Client: One aspartate on a target helix meets a tryptophan, an arginine and a histidine from my nanobody. The target is a putative pterin-4-alpha-carbinolamine dehydratase: MDRLDEEAITTRLADVPEWRREGDEIRRTVTAPDFRTAIAIVNDVAEQAENLNHHPDIDIRWRRLHLALSTHDAGGLTEMDFRLAARIDAIAADHGA

The starting nanobody is: QVQLVESGGGMVQPGGSLRLSCAASGFEVGFWIMSWVRRAPGKGPEWVSTISFLRGKKNYADSVKGRFTISRDNAKNTLYLQMNSLKPEDTALYYCAARLVPTTRVHWGQGTQVTVSS

Computed backbone of the complex, before any changes:
Amino acid sequence: MDRLDEEAITTRLADVPEWRREGDEIRRTVTAPDFRTAIAIVNDVAEQAENLNHHPDIDIRWRRLHLALSTHDAGGLTEMDFRLAARIDAIAADHGA
Amino acid sequence: QVQLVESGGGMVQPGGSLRLSCAASGFEVGFWIMSWVRRAPGKGPEWVSTISFLRGKKNYADSVKGRFTISRDNAKNTLYLQMNSLKPEDTALYYCAARLVPTTRVHWGQGTQVTVSS
């Protein structure tokens, strides 16, 4: 999986506007309606991460989820980071977040 | 880069059937909101059908309900519209549309022409 150049990153971010670039990562905070829903989102995200064999950092603060994506083996961002970000956004929307 | 390419249009007699395809690239159809929209001659865009989210909930305009079926094949990354019992008023340029969630920008294909006439 090839590291994306800056133009590609900009293009891919346009379809996931809740995510922001921070160095070699993209990050998003998802605020769920309540804690039980936040955990349900985490579990659905975990399923997708396992399916892709690509995993986010997840920090759970009550009903807020701080998510970070990067491809360590590529030393930056790859298409896989954006593929999982899009799946996460769809999951969040499905749960009313 | 998101791309949508429609195919399967053509000329058909009233009562006939057609199946439209929309080949997608740059995203996964199973995680995006996918729609068919049509534009008849001299008219503005008319929403036809939507398939949404992981659960694949399907919605249809009243004018096509019972005659058209939206579906997707996630393995082929393709959206379909099965059109049965076609009427002359179904004549239109049919577009595939995609967006990740309701608040994000919409990507459009170039459309495929369906003509229903004797």

Consultant: That is target D15, meeting binder W32, R105 and H107, numbered sequentially rather than by an antibody scheme. All structures and binding changes here are computed, with no measurement to confirm them.

Client: Do F31→Y, R55→H and L100→F together reduce affinity?

Consultant: Yes, predicted affinity falls sharply. Originally, F31 lies against target Q48, R87 and A90, R55 pairs with target D94, and L100 touches target A86 and D89. The variant cannot be placed reliably, and no single swap can be blamed.

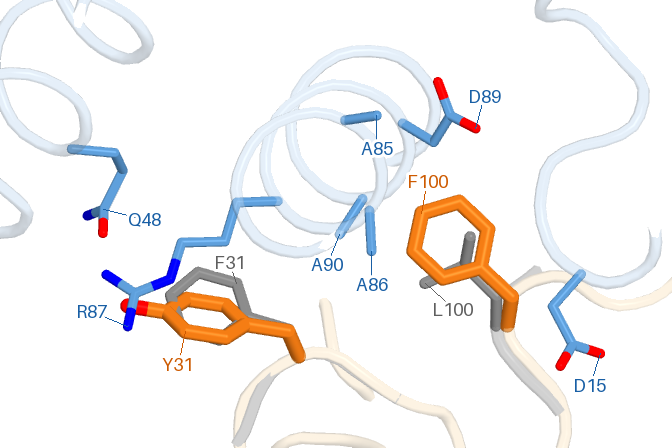
L100→F and F31→Y overlaid on the earlier pose near target Q48, A86 and R87, with old side chains gray, new ones orange and target residues blue. In every panel, a dashed line is a polar contact in that particular model; some don't hold up in repeat predictions, and the text doesn't count them.

Client: Would P102→Y be preferred over the start?

Consultant: Yes, it is predicted to bind better and becomes the incumbent. This CDR3 proline has no steady contact, whereas tyrosine reaches target P17, E18, R28 and D89, probably filling unused space. The pose shifts, bringing binder F53 and L54 onto target A90 while giving up some contacts elsewhere.

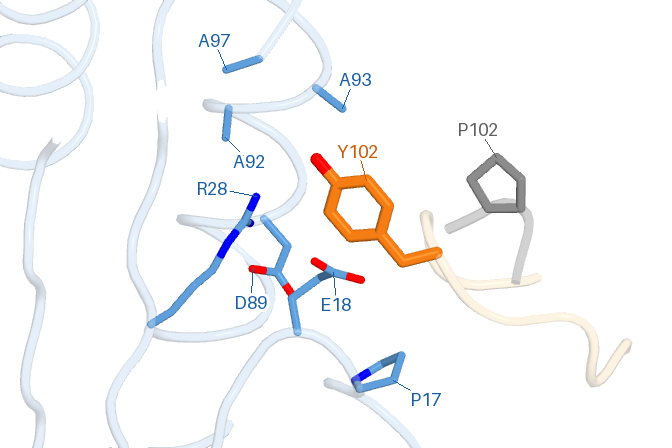
P102→Y in the new pose, near target P17, E18, R28 and D89.

Client: What's the binding outcome of F31→H?

Consultant: A large predicted reduction, with no dependable pose. The smaller, polar ring may cover target Q48 and R87 less well than phenylalanine.

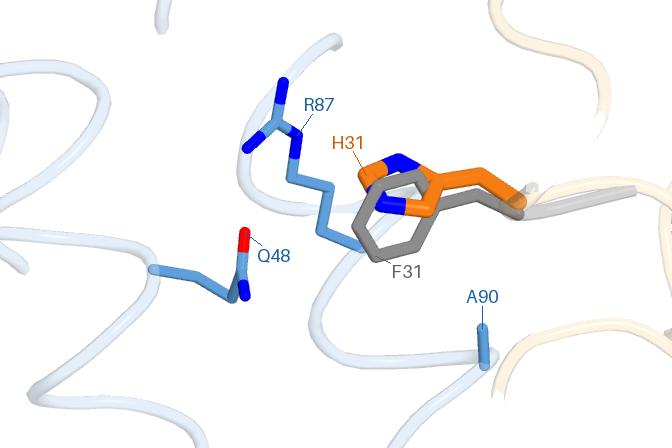
F31→H overlaid on the earlier pose near target Q48, R87 and A90.

Client: What's L54→G likely to do?

Consultant: Greatly diminish predicted binding. This CDR2 leucine rests on target A90, I91 and D94. Glycine leaves the pose uncertain, presumably because that hydrophobic packing disappears.

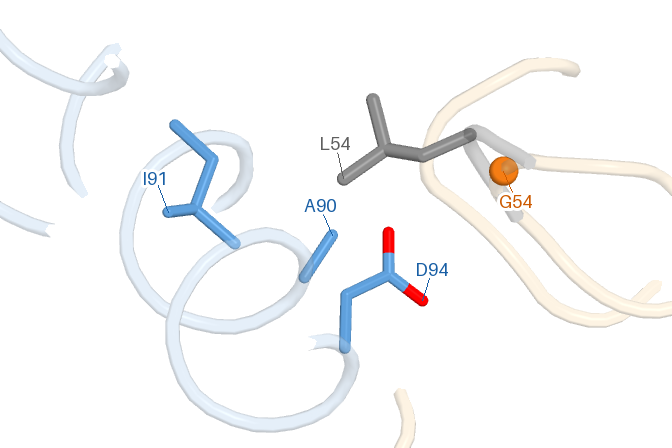
L54→G beside target A90, I91 and D94.

Client: Does Y102→Q reduce affinity?

Consultant: Yes, in the prediction. Glutamine still reaches target P17, E18 and D89 but loses target R28, suggesting that the ring's reach and breadth matter.

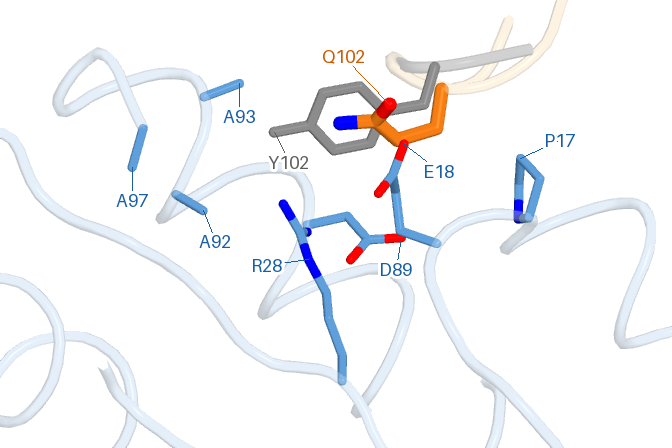
Y102→Q among target P17, E18, R28 and D89.

Client: Would E28→Y be preferred over the incumbent?

Consultant: No, the incumbent is expected to bind far better. Binder E28 forms salt bridges with target R83 and R87. Neutral tyrosine cannot, which may explain why no clear pose emerges.

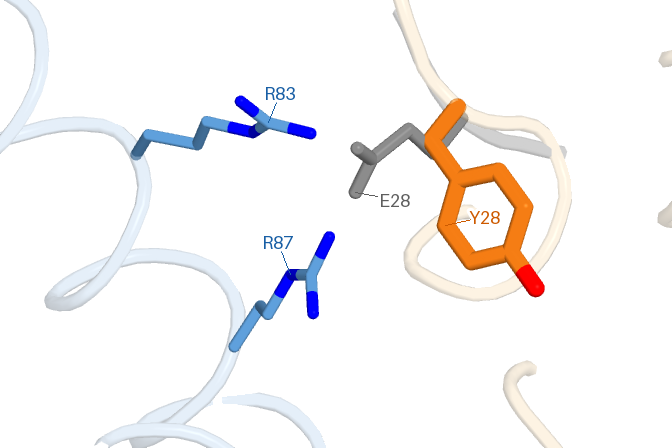
E28→Y overlaid on the earlier pose near target R83 and R87.

Client: What's the outcome of combining E28→Y, R55→K and L100→N?

Consultant: A large computed reduction, with no reliable placement. The old side chains meet target R83 and R87, D94, and D15, respectively. E28→Y already does badly alone, so this round says little about its companions.

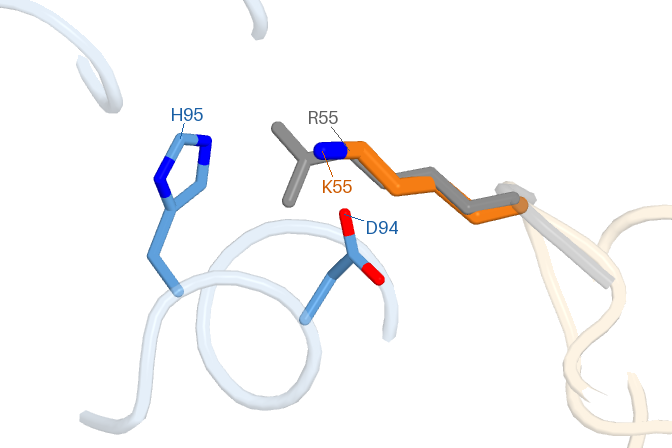
R55→K overlaid on the earlier pose near target D94 and H95.

Client: What are E28→R, F31→D and R55→K likely to do?

Consultant: Severely diminish predicted binding, leaving the pose unresolved. Arginine could repel target R83 and R87, aspartate removes the ring against target Q48, and lysine alters the partner of target D94. Their effects cannot be separated.

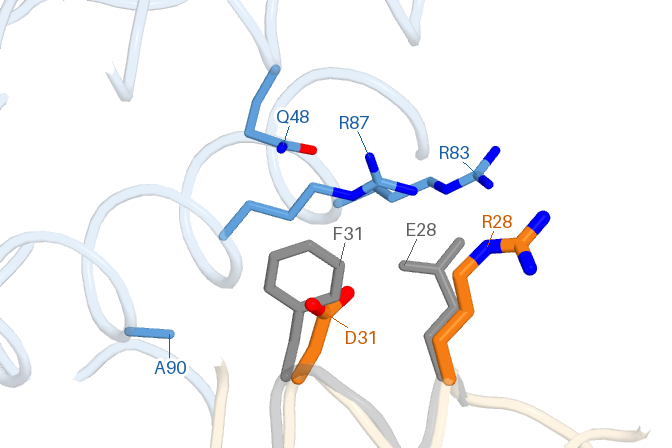
F31→D and E28→R overlaid on the earlier pose near target Q48, R83 and R87.

Client: Does T103→S reduce affinity?

Consultant: No, it raises predicted affinity greatly and is carried forward. Serine keeps threonine's contacts with target D15 and P17 and adds a hydrogen bond to the target's A14 backbone. Shedding the methyl may let the hydroxyl aim better. Binder W32 also regains target D15, among other small rearrangements.

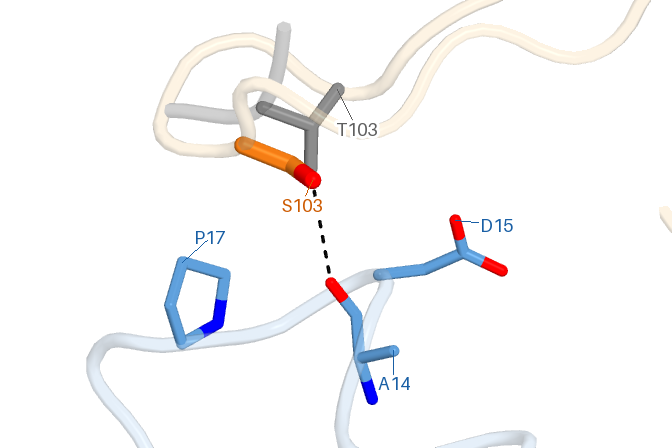
T103→S beside target A14, D15 and P17.

Client: Would a variant with F31→M, V101→Y and S103→M be preferred?

Consultant: No, predictions strongly favor the incumbent, and the variant has no settled pose. It gives up F31's ring and S103's hydroxyl, while tyrosine may crowd target D89 and A93, where valine fits. Any of these could contribute.

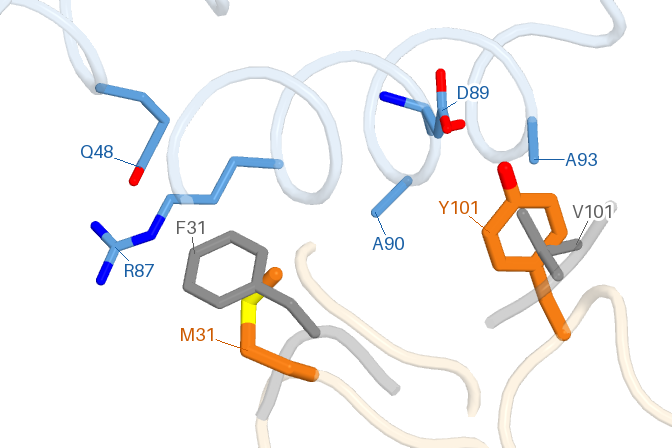
V101→Y and F31→M near target Q48, R87, D89 and A93.

Client: What's the binding outcome of F31→E?

Consultant: A steep predicted drop, without a trustworthy pose. An acid near target R87 sounds attractive, but the surface it forms with Q48 and A90 apparently prefers a flat, nonpolar ring.

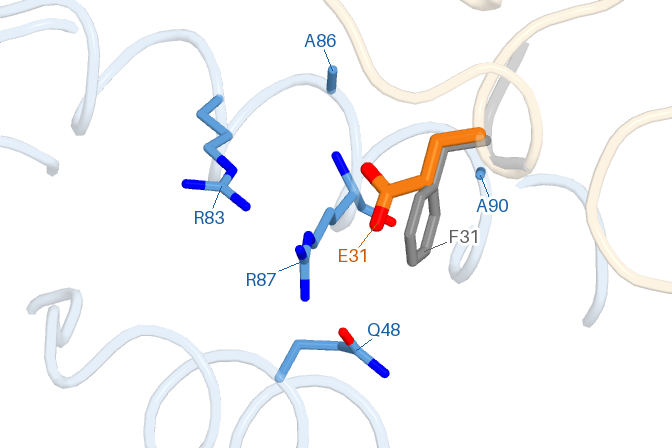
F31→E overlaid on the earlier pose near target Q48, R87 and A90.

Client: What's W32→Y likely to do?

Consultant: Weaken modelled binding considerably. Tryptophan leans on target D15, while the smaller tyrosine finds no lasting contact. Binder Y102 also loses its hold on target A93, so the effect may spread from CDR1 to CDR3.

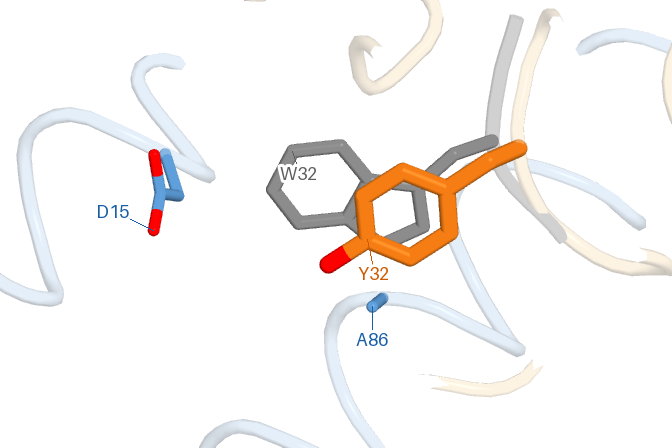
W32→Y near target D15 and A86.

Client: Does H107→N reduce affinity?

Consultant: Yes, the predicted loss is large. Histidine touches and hydrogen-bonds to target D15, whereas asparagine only grazes it, probably being too short. Binder Y102 again lets go of target A93.

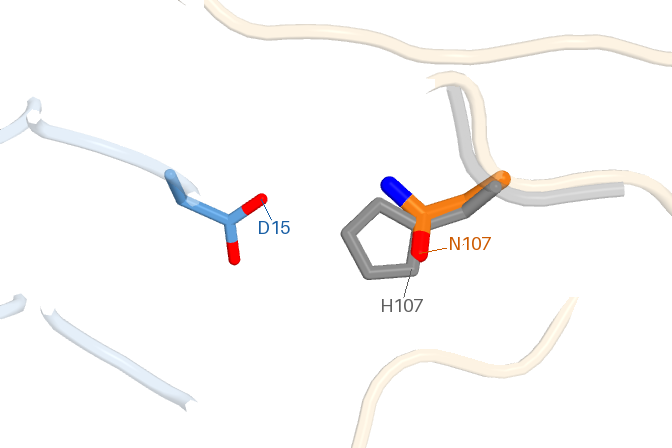
H107→N beside target D15.

Client: Would E28→D, F53→P and L100→G together be preferred?

Consultant: Yes, this variant is predicted to bind better and becomes the incumbent. Aspartate preserves the salt bridges to target R83 and R87. Proline keeps target A90 but drops A93 and D94, and glycine largely abandons target D15 and A86. Meanwhile binder W32, R55 and V101 gain packing against target A86, D94 and A90, respectively. Smaller residues may let neighbors settle closer, though no swap earns individual credit.

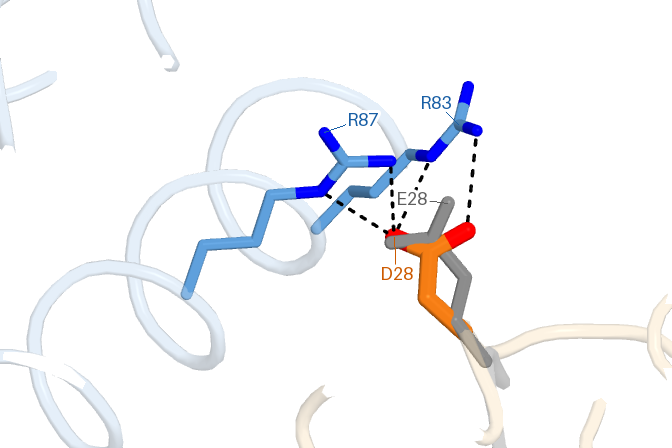
E28→D facing target R83 and R87.

Client: What's the outcome of V101→K?

Consultant: A large reduction in expected binding, with no credible pose. Valine sits against target D89, A90 and A93. Lysine is probably too long for that helix face, despite the nearby acid.

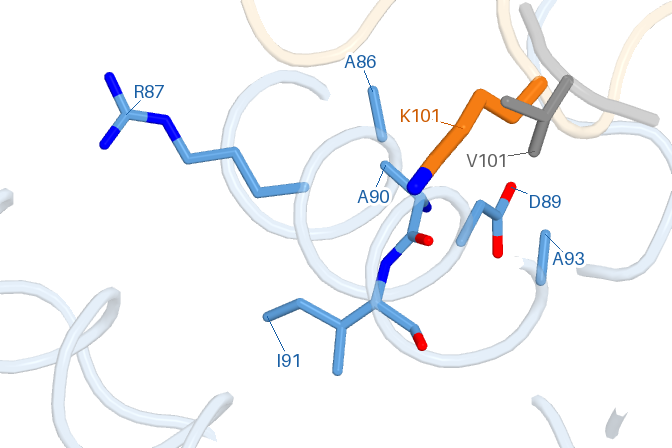
V101→K overlaid on the earlier pose near target D89, A90 and A93.

Client: What are F31→W, P53→F and S103→W likely to do?

Consultant: Sharply diminish computed binding, leaving placement uncertain. The swaps at 31 and 53 add bulk near target A90, and tryptophan at 103 removes the hydroxyl bonded to target A14. Crowding is plausible, but its source is unclear.

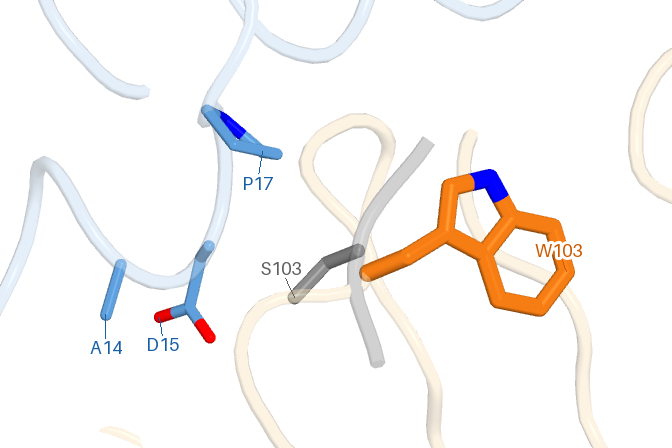
S103→W overlaid on the earlier pose near target A14, D15 and P17.

Client: Do G26→Y, W32→H and Y102→H reduce affinity?

Consultant: Yes, predicted affinity falls. Position 26 trades a backbone hydrogen bond to target R12 for contact with target E79. H32 loses target D15 and only brushes A86, while H102 loses target R28, A93 and A97. The smaller rings may be responsible, but this round isolates nothing.

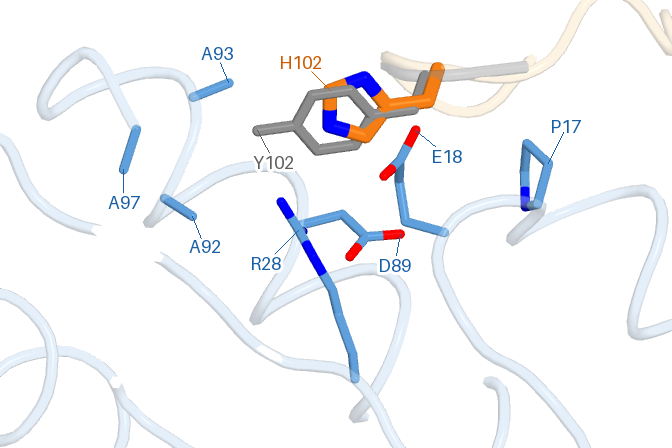
Y102→H among target P17, E18, R28, D89 and A93.

Client: Would V101→R be preferred over the incumbent?

Consultant: No, the incumbent is predicted to bind far better. Like lysine, arginine yields no convincing pose, suggesting little room for a long, charged side chain against target D89, A90 and A93.

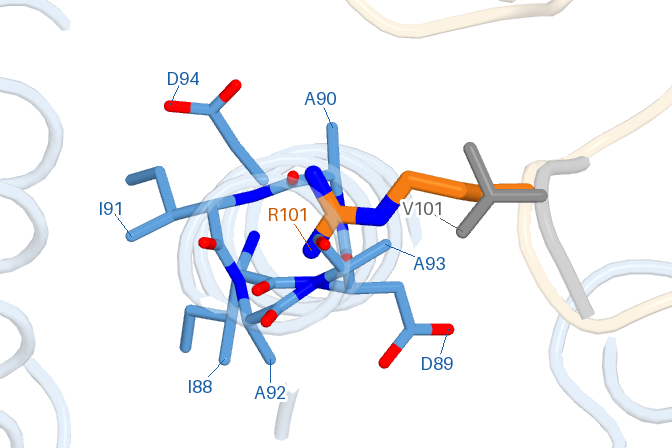
V101→R overlaid on the earlier pose near target D89, A90 and A93.

Client: Which design comes out best overall?

Consultant: The one carrying E28→D, F53→P, L100→G, P102→Y and T103→S. Its interface is confidently modelled, and its predicted binding is far better than the start's: QVQLVESGGGMVQPGGSLRLSCAASGFDVGFWIMSWVRRAPGKGPEWVSTISPLRGKKNYADSVKGRFTISRDNAKNTLYLQMNSLKPEDTALYYCAARGVYSTRVHWGQGTQVTVSS

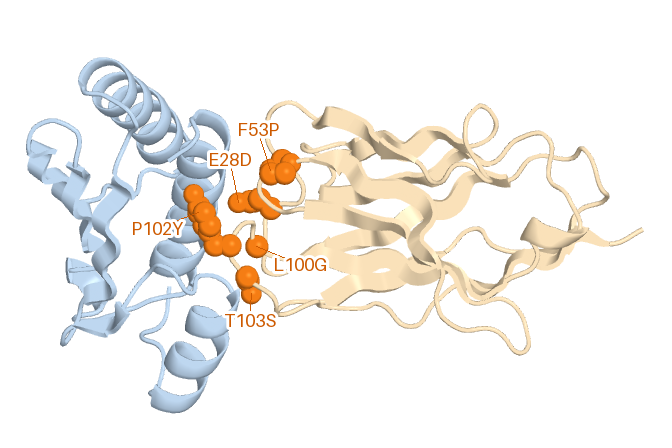
The final complex, with the target pale blue, the binder pale orange and side chains that differ from the start as orange spheres.

Client: So what does this target want from a binder?

Consultant: The predictions favor an acid at binder 28 facing target R83 and R87, with F31, L54 and a compact V101 packing along that helix. Binder R55 pairs with target D94, though it is never varied alone. Around target D15, they favor binder W32, H107 and a small hydroxyl at 103, alongside the untested R105 salt bridge. Tyrosine suits 102, where it reaches target R28 and bonds to the backbone of target A93 and A97.

They argue against replacing F31, even with another ring, removing the acid at 28, putting long cations at 101, or shrinking 32, 54, 102 or 107.